The antibody Fv studied here covered a face of immunity protein 22 built mostly from loops. Several tyrosines and a leucine were exposed on it, acidic side chains were scattered among them, and the edge of a strand contributed a glutamine, a glutamate and an isoleucine. The structures and the effects of every swap were computed, not measured by experiment.

Target, immunity protein 22 (Pseudomonadota): MNKIDYSDDDDFYDQGFEHKGFVSIWIGLSNDKTDMDIDVLQNLCGVGYYELNNQEINHLDFGLVPIDFLIKDLSYSDTFVDHFMHYSRLKGIDHGRWIIAQYDFKYDPLKIKRPIQNDPIFIGYFHYLTME

Starting Fv, heavy-chain then light-chain: VH: QVQLQQSGAELARPGASVKLSCKATGYTYSKQYDQWVKQRPGQGMEWIGAINLSNGVKRYTQKFKGKATLTADKSSSTAFMQLRSLASEDSAVYYCARQLKYKLKIEEEYWGQGTTLTVSS VL: QAVVTQESALTTSPGETVTLTCRSSTGAVTEGHTVNWVQEKPDHLFTGLIGGTTNRFPGVPARFSGSLIGDKAALTITGAQTEDEAIYFCALDFRGVSVFGGGTKLTVL

Predicted starting complex, target first:
């Protein structure tokens, strides 16, 4: 895949997605490995800037696994897993190969001005709590 | 205790490339972020870029785009920085700094001993 | 491009409280800048002190604290010691790109 550099777009730093206390979650279904030289959010989801240190990704192996196995080791997942599982089921997503979480981020695909790929699938954004 | 071991001093000619390494030892697991810093006498500290070892995503200061390329080997906790098209202004000491993250918080930070690069004609 | 500015030098005495500051050319320093503080001692010995503006790293003496004061970031050394004589750098994050200040040389006499 050719990487397209959107850094000159007028909304690259100002899409309005930064939002403390929310986590945005995508599920990947394809065989593609997440460690390929691709920036998933920028290249596949139409995201401009995002805080690198607020991204978490997980995959257990190269097969499809139940999505609760993908989410369980994400930071603070015990505070949002029930809502995530509910919305994933509504979208018909029970299994996946990998998961990306972007913390302090409220993704809205309706605001995206760049191509959005069909995979990974955006599940939703969820409020999370840092108190354990 | 975590320690960062950087690769040894380099002597290079103008136009060459060099690949520096930074290996973390002495810990079990953590999400790791590696940062690279350039220091020249009288020039202070310049942040070059960073790489998330978990997913390979990178960020660079604009000045170093095209000059530096960051890569990592997650299994060995080793980060690499390649510098291309070397010139005299690339002569410096290069440091790596590794941040260990747990539950979205940077909990620890370690610095390597530095790698001296000398570019001579 | 953002410029991060620190005092070039400060002098203090053992037992005194000293505050080093870090300011941005772009305006007030906020929590979004994720301020880091690093100490450089002779022979290029770098030690991370503070990350995330206020979080002291393990092994760093409790006399070091990070904060935001007014429109600047601050590193406060409460009860300075002779071994604290060093150069102190701050670094600010600007949307994924970090910028170092010029460093403050702290002398403890």
């Amino acid at each position: 895949m050719n990487k397209i550099d959107y850094s000159d777009d007028d909304d690259f730093y100002d899409q309005g997605f930064e939002h403390k206390g929310f986590v945005s979650i995508w599920i990947g279904l394809s065989n593609d490995k997440t460690d390929m030289d691709i920036d998933v959010l920028q290249n596949l989801c139409g995201v401009g800037y995002y805080e690198l240190n607020n991204q978490e990704i997980n995959h257990l192996d190269f097969g499809l696994v139940p999505i609760d196995f993908l989410i369980k080791d994400l930071s603070y997942s015990d505070t949002f897993v029930d809502h995530f599982m509910h919305y994933s089921r509504l979208k018909g997503i029970d299994h996946g190969r990998w998961i990306i979480a972007q913390y302090d981020f409220k993704y809205d695909p309706l605001k995206i001005k760049r191509p959005i790929q069909n995979d990974p699938i955006f599940i939703g954004y969820f409020h999370y709590l840092t108190m354990e | 205790q975590v320690q960062l071991q950087q690769s040894g001093a380099e002597l290079a000619r103008p136009g060459a490339s060099v690949k520096l390494s930074c290996k973390a030892t002495g810990y079990t697991y953590s999400k790791q972020y590696d940062q690279w810093v350039k220091q020249r006498p009288g020039q202070g500290m310049e942040w070059i870029g960073a790489i998330n070892l978990s997913n390979g995503v990178k960020r660079y200061t604009q000045k170093f785009k095209g000059k530096a390329t960051l890569t990592a080997d997650k299994s060995s906790s080793t980060a690499f920085m390649q510098l291309r098209s070397l010139a005299s202004e690339d002569s410096a000491v290069y440091y790596c700094a590794r941040q260990l993250k747990y539950k979205l918080k940077i909990e620890e930070e370690y610095w390597g001993q530095g790698t001296t690069l000398t570019v001579s004609s | 491009q953002a410029v991060v500015t620190q005092e070039s030098a400060l002098t203090t005495s053992p037992g005194e409280t000293v505050t080093l500051t870090c300011r941005s050319s772009t305006g007030a320093v906020t929590e979004g800048h994720t301020v880091n503080w690093v100490q450089e001692k002779p022979d290029h010995l770098f030690t991370g002190l503070i990350g995330g503006t206020t979080n002291r790293f393990p092994g760093v003496p409790a006399r070091f604290s990070g904060s935001l004061i007014g429109d600047k970031a601050a590193l406060t050394i409460t009860g300075a010691q002779t071994e604290d004589e060093a150069i102190y750098f701050c670094a600010l994050d600007f949307r994924g790109v970090s910028v170092f200040g010029g460093g403050t040389k702290l002398t403890v006499l």

Residues were numbered sequentially along each chain as shown, not by an antibody scheme. In the starting model, heavy-chain Y33, N52, V57 and R59 gathered around target L52. Heavy-chain K58 and R59 formed salt bridges with target D37 and D39, and heavy-chain N55 hydrogen-bonded to target Q55. In CDR-H3, heavy-chain L104 sat among target E56, S75, Y76, Y103 and Y128, with K103 beside Y76. On the light-chain, R95 lay against target Y13 and Y49. Each design below was compared with the template, meaning the best design so far.

The first design carried heavy-chain V57A, in CDR-H2. Its computed interface with the target was likely better than the template's, so A57 was carried forward. V57 had rested against target L52, whereas A57 made only light contact with target D39, Y50, L52 and Q55. Heavy-chain R59 now also lay against target Y50. The smaller side chain may have eased crowding here.

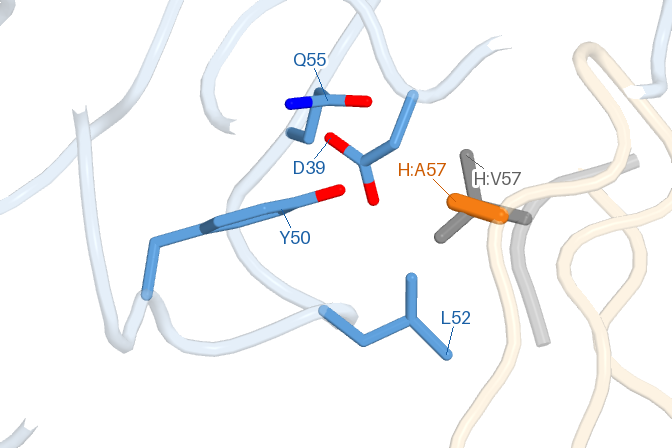
Heavy-chain V57A, with the old side chain in gray, the new one in orange and target residues D39, Y50, L52 and Q55 in blue. Dashes in these pictures mark polar contacts in a single prediction; the text goes by what most predictions agree on, which may be fewer bonds.

The next design introduced light-chain R95G, in CDR-L3. Looser binding was predicted, and the template was kept. R95 had hydrogen-bonded to the backbone of target Y13, lain against Y13 and Y49, and paired with the acidic E18. G95 kept only a hydrogen bond from its own backbone to Y13. The loss of a side chain able to cover the two tyrosines probably mattered.

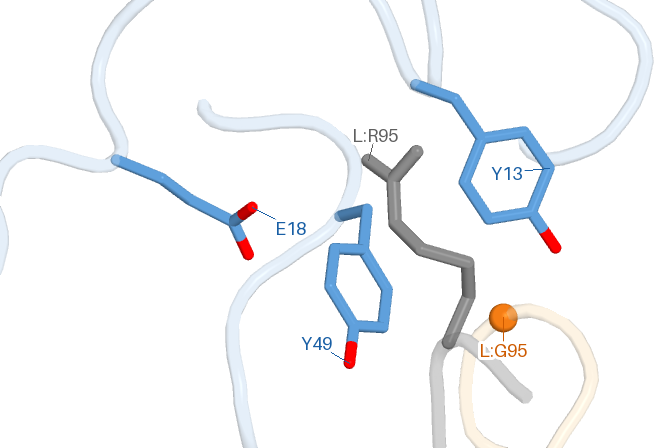
Light-chain R95G beside target Y13, E18 and Y49.

Four heavy-chain swaps came together next: L53F, K58E and R59Q in CDR-H2, and L104I in CDR-H3. With them, the target was expected to be bound far worse than by the template, which stayed unchanged. The model could not place this design reliably on the target, so no new contacts could be read. In the template, R59 had hydrogen-bonded to the backbone of target Y50 and L104 had lain against S75, Y76, Y103 and Y128. Two positive charges were removed near acidic D37 and D39, which may have contributed, but the four swaps could not be separated.

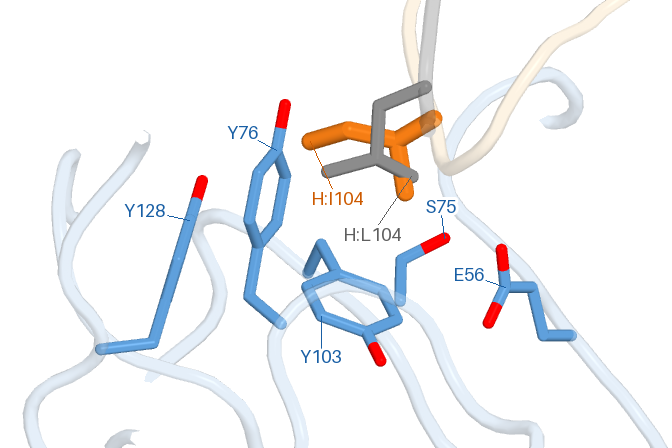
Heavy-chain L104I with target E56, S75, Y76, Y103 and Y128.

The following design paired heavy-chain L104N with light-chain G96S. Its computed interface was likely far worse than the template's, and neither swap was kept. N104 still lay against target Y103 and gained a backbone hydrogen bond to S75, but it lost L104's contacts with Y76 and Y128. S96 exchanged a backbone hydrogen bond to target Y49 for a side-chain one to E51. A polar amide among the tyrosines was a plausible cause, though the pair was not split.

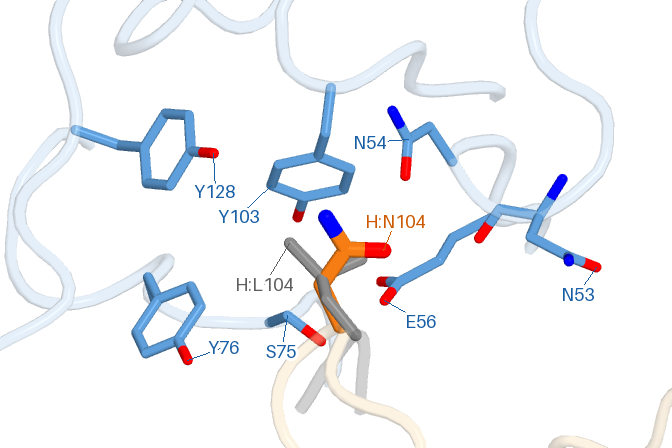
Heavy-chain L104N with target N53, N54, E56, S75, Y76, Y103 and Y128.

Heavy-chain K103N, in CDR-H3, was then introduced alone. Looser binding was predicted, and the template stood. K103 had stretched against target S75 and Y76 while its backbone hydrogen-bonded to Y76. N103 kept that backbone bond and added a hydrogen bond to S75, but no longer lay against Y76. The shorter side chain probably gave up useful contact with the ring.

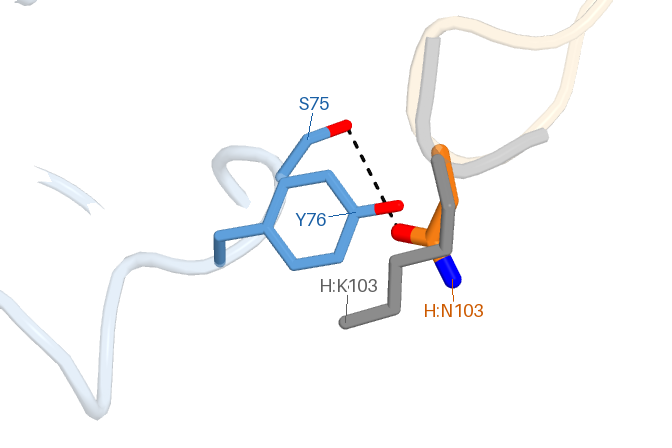
Heavy-chain K103N beside target S75 and Y76.

Heavy-chain R59D was also tested alone. Following this swap, the target was expected to be bound far worse than by the template, which was retained. R59 had hydrogen-bonded to the backbone of target Y50 and lain against that residue, and with D59 the binder no longer had a dependable position. The swap reversed the charge close to target D39, so repulsion was a likely reason.

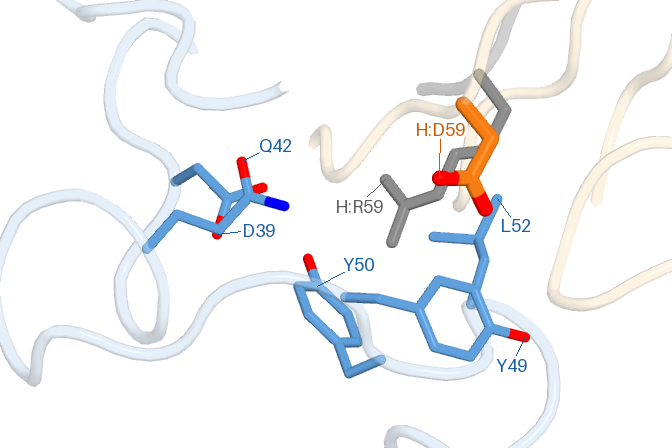
Heavy-chain R59D with target D39, Q42, Y49, Y50 and L52.

The next design combined heavy-chain G56Y, A57T and R59V with light-chain R95G. Its computed interface was likely far worse than the template's, and none of the four was carried forward. The predicted complex was too uncertain to show what the new side chains did. R95G alone had been worse but had still given a readable complex, so the heavy-chain swaps probably added to the damage. Which of them did so could not be told.

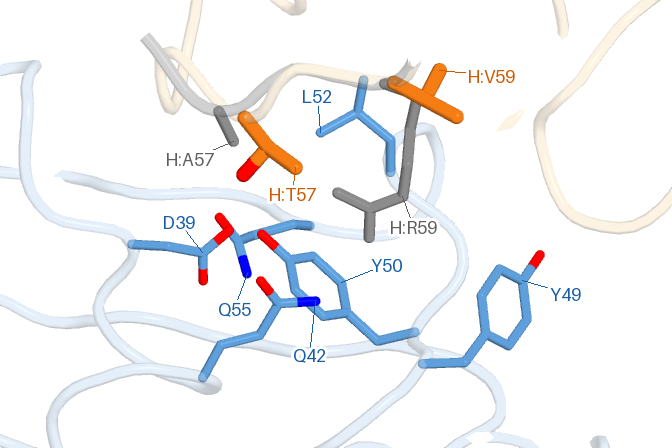
Heavy-chain R59V and A57T, laid onto the earlier design's pose, with target D39, Q42, Y49, Y50, L52 and Q55.

Heavy-chain Y33S, N55E and L104Y were then joined with light-chain R95Y. Much looser binding was predicted, and the template stayed in place. Y33 had lain against target L52 and N53, N55 had hydrogen-bonded to Q55 and touched I57, and L104 had filled its place among the tyrosines. The model gave no trustworthy arrangement for the replacements. With four positions altered at once, the contacts did not show which was at fault.

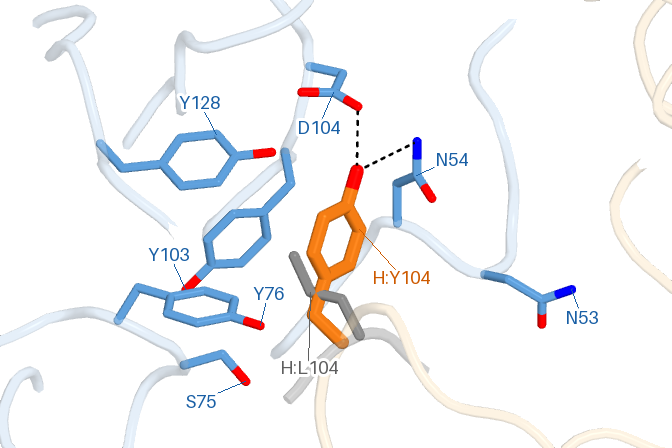
Heavy-chain L104Y with target N53, N54, S75, Y76, Y103, D104 and Y128.

Heavy-chain R59L came next, as a single swap. With it, the target was expected to be bound far worse than by the template, which did not change. Leucine could not replace the hydrogen bond from R59 to the backbone of target Y50, and it carried no positive charge to set near D39. Binding could again not be modelled with confidence, so a greasy side chain seemed a poor substitute here.

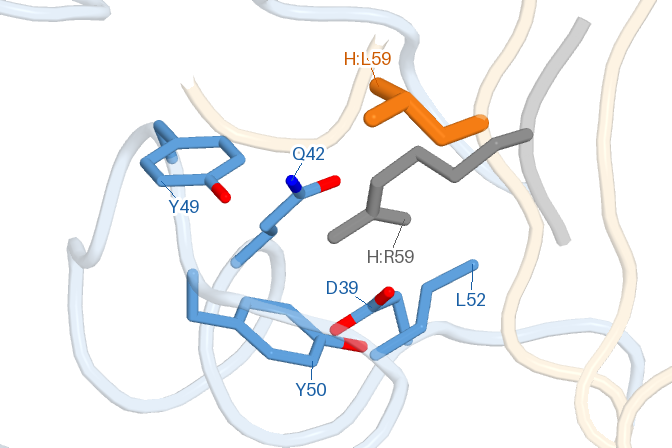
Heavy-chain R59L with target D39, Q42, Y49, Y50 and L52.

Heavy-chain A57W and R59W followed as a pair. The computed interface was likely far worse than the template's, and both swaps were dropped. A57 had made only light contact with target D39, Y50, L52 and Q55, while R59 had bonded to the backbone of Y50. The new complex was not well defined. Two bulky rings in place of a small residue and a charged one probably fitted badly, but their effects were not separated.

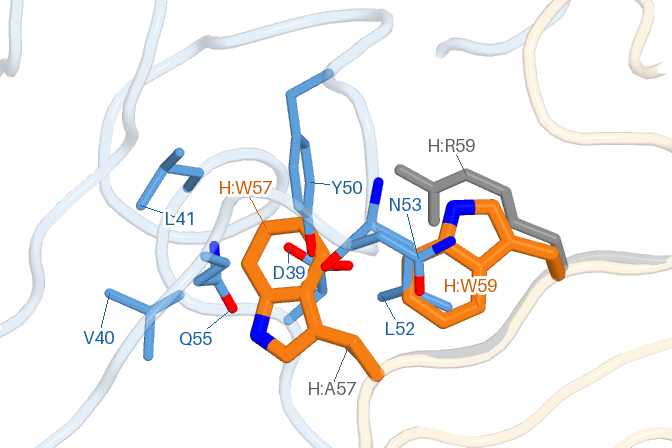
Heavy-chain A57W and R59W, laid onto the earlier design's pose, with target D39, V40, L41, Y50, L52, N53 and Q55.

Heavy-chain S54F, in CDR-H2, was introduced alone. Looser binding was predicted, and S54 was kept. S54 had only grazed target M36, while F54 lay against I57. The swap therefore added a greasy contact and still fared worse, which the listed contacts did not explain.

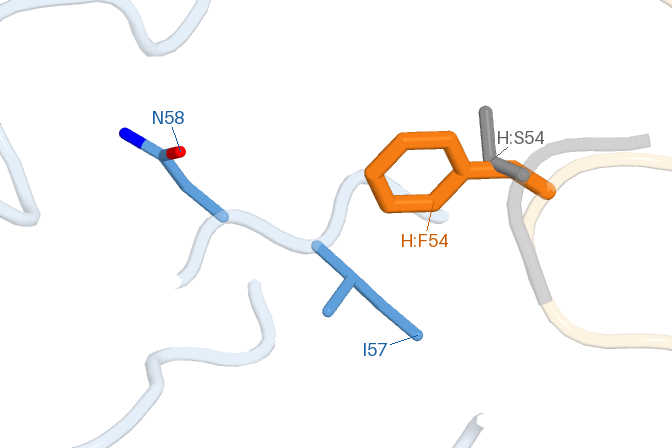
Heavy-chain S54F with target I57 and N58.

The next design brought together heavy-chain N55L, R59V and L104Y with light-chain R95F. The target was expected to be bound far worse than by the template, which remained as before. N55L removed the side chain that had hydrogen-bonded to target Q55, and R59V removed the one that had bonded to the backbone of Y50. No reliable complex was predicted. Lost polar contacts may have contributed, but the blame could not be divided.

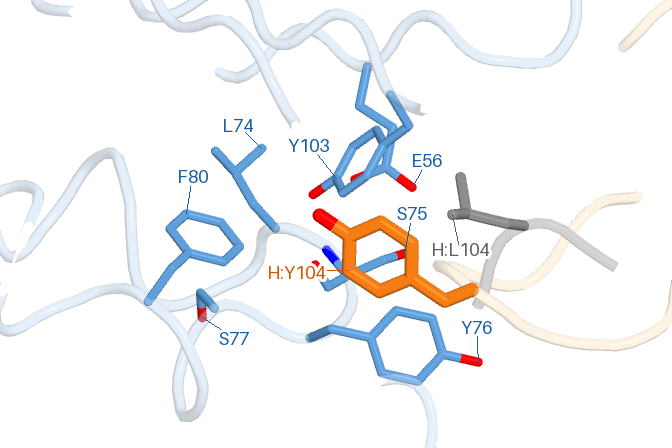
Heavy-chain L104Y, laid onto the earlier design's pose, with target E56, L74, S75, Y76, S77, F80 and Y103.

Heavy-chain Y33E, in CDR-H1, was paired with light-chain G96L. The computed interface was likely far worse than the template's, and neither swap was adopted. Y33 had lain against target L52 and N53, and the backbone of G96 had hydrogen-bonded to Y49. The modelled placement was unreliable. A negative charge in place of an aromatic ring on an acidic surface was one possible cause, and the bulkier L96 was another.

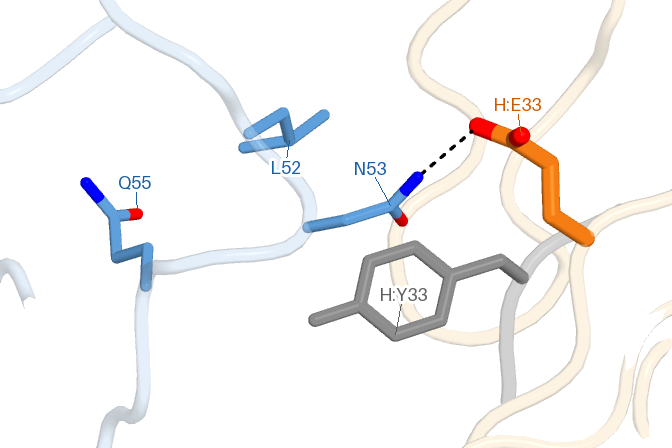
Heavy-chain Y33E with target L52, N53 and Q55.

Heavy-chain G56P and L104F were then combined. Looser binding was predicted, and the template was kept. P56 made slight contact with target M36, D37 and I38. F104 lay against N54 and Y103 but lost L104's contacts with S75, Y76 and Y128. The larger ring probably did not fit where leucine had, although G56P may have shared in the effect.

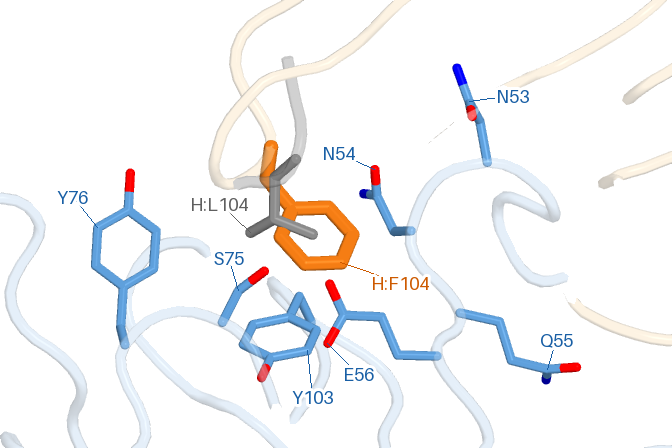
Heavy-chain L104F with target N53, N54, Q55, E56, S75, Y76 and Y103.

The following design joined heavy-chain N55S with light-chain G96S. With both, the target was expected to be bound better than by the template, and this pair became part of the new template. S55 kept a hydrogen bond to target Q55 and added one from its backbone to K33. S96 hydrogen-bonded to E51 and to the backbone of L52. Light-chain R95 lost its salt bridge with target E18, so the gain was not uniform. Small hydroxyl side chains seemed to suit these polar spots, but the two swaps were not tested apart.

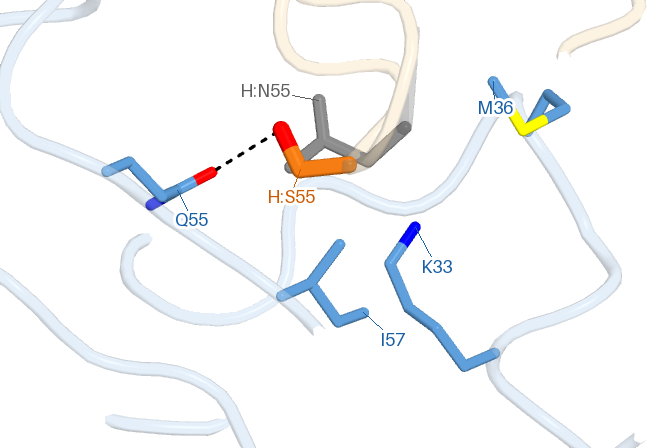
Heavy-chain N55S with target K33, M36, Q55 and I57.

Light-chain R95Y was next tested alone on that template. Its computed interface was likely equal to the template's, and R95 was retained. Both the arginine and the tyrosine lay against target Y13 and Y49. An aromatic ring could probably cover the two tyrosines about as well as the long arginine.

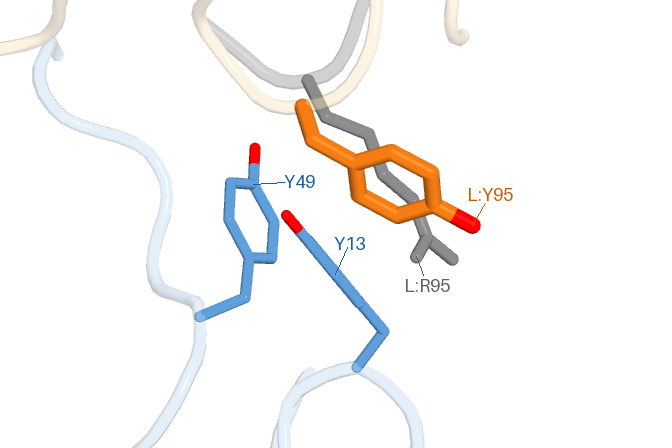
Light-chain R95Y beside target Y13 and Y49.

Heavy-chain K31N, Y33S and N52L were then combined with light-chain R95Y. Tighter binding was predicted, and all four swaps entered the template. S33 gave up Y33's hydrogen bonds to the backbones of target N53 and Q55, and N31 only brushed E56. Heavy-chain L52 lay against target L52 and Q55, while Y95 kept to Y13 and Y49. Since R95Y alone had been neutral, the gain probably came from the heavy-chain swaps, and the greasy contact between the two leucines may have helped.

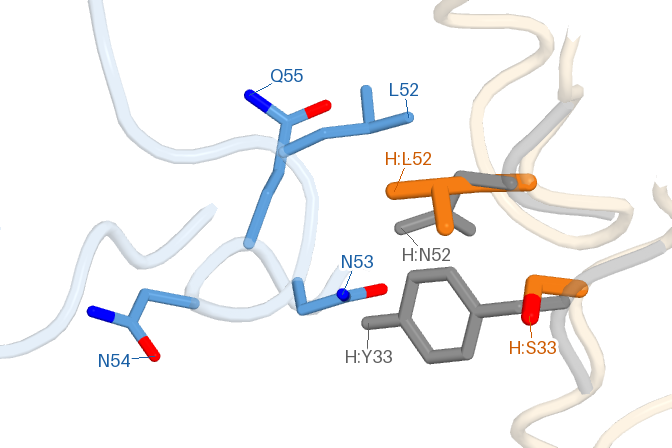
Heavy-chain N52L and Y33S with target L52, N53, N54 and Q55.

This last design was the best overall, and its binding was predicted to be far better than that of the starting Fv. It carried heavy-chain K31N, Y33S, N52L, N55S and V57A, and light-chain R95Y and G96S.

Final Fv, heavy-chain then light-chain: VH: QVQLQQSGAELARPGASVKLSCKATGYTYSNQSDQWVKQRPGQGMEWIGAILLSSGAKRYTQKFKGKATLTADKSSSTAFMQLRSLASEDSAVYYCARQLKYKLKIEEEYWGQGTTLTVSS VL: QAVVTQESALTTSPGETVTLTCRSSTGAVTEGHTVNWVQEKPDHLFTGLIGGTTNRFPGVPARFSGSLIGDKAALTITGAQTEDEAIYFCALDFYSVSVFGGGTKLTVL

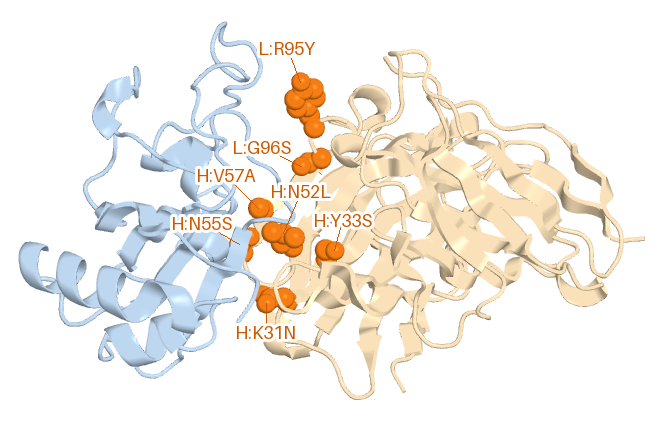
The whole final complex, with the target in pale blue, the binder in pale orange and the side chains that differ from the start as orange spheres.

For this target, the predictions favored a positive charge at heavy-chain 59, facing D39 and Y50. Aspartate and leucine each failed there alone, and glutamine, valine and tryptophan failed in combinations. Heavy-chain K58, opposite D37, was best left positive, although its reversal was tested only within a group. Heavy-chain 104 favored leucine among S75, Y76, Y103 and Y128: isoleucine, asparagine, tyrosine and phenylalanine all appeared in losing designs, though never alone. Heavy-chain 103 favored the long lysine over asparagine beside Y76.

Around target L52 and Q55, the predictions favored a small residue at heavy-chain 57, serine at 54 rather than phenylalanine, and a small polar residue at 55. Leucine at 52 was supported only as part of a winning group. At light-chain 95, arginine and tyrosine served equally well against Y13 and Y49, whereas glycine left them uncovered. Serine at light-chain 96 did well alongside heavy-chain S55, but its own share remained unknown. The main things to avoid were lost or reversed charge near D37 and D39, and polar or oversized side chains in the leucine's place among the tyrosines.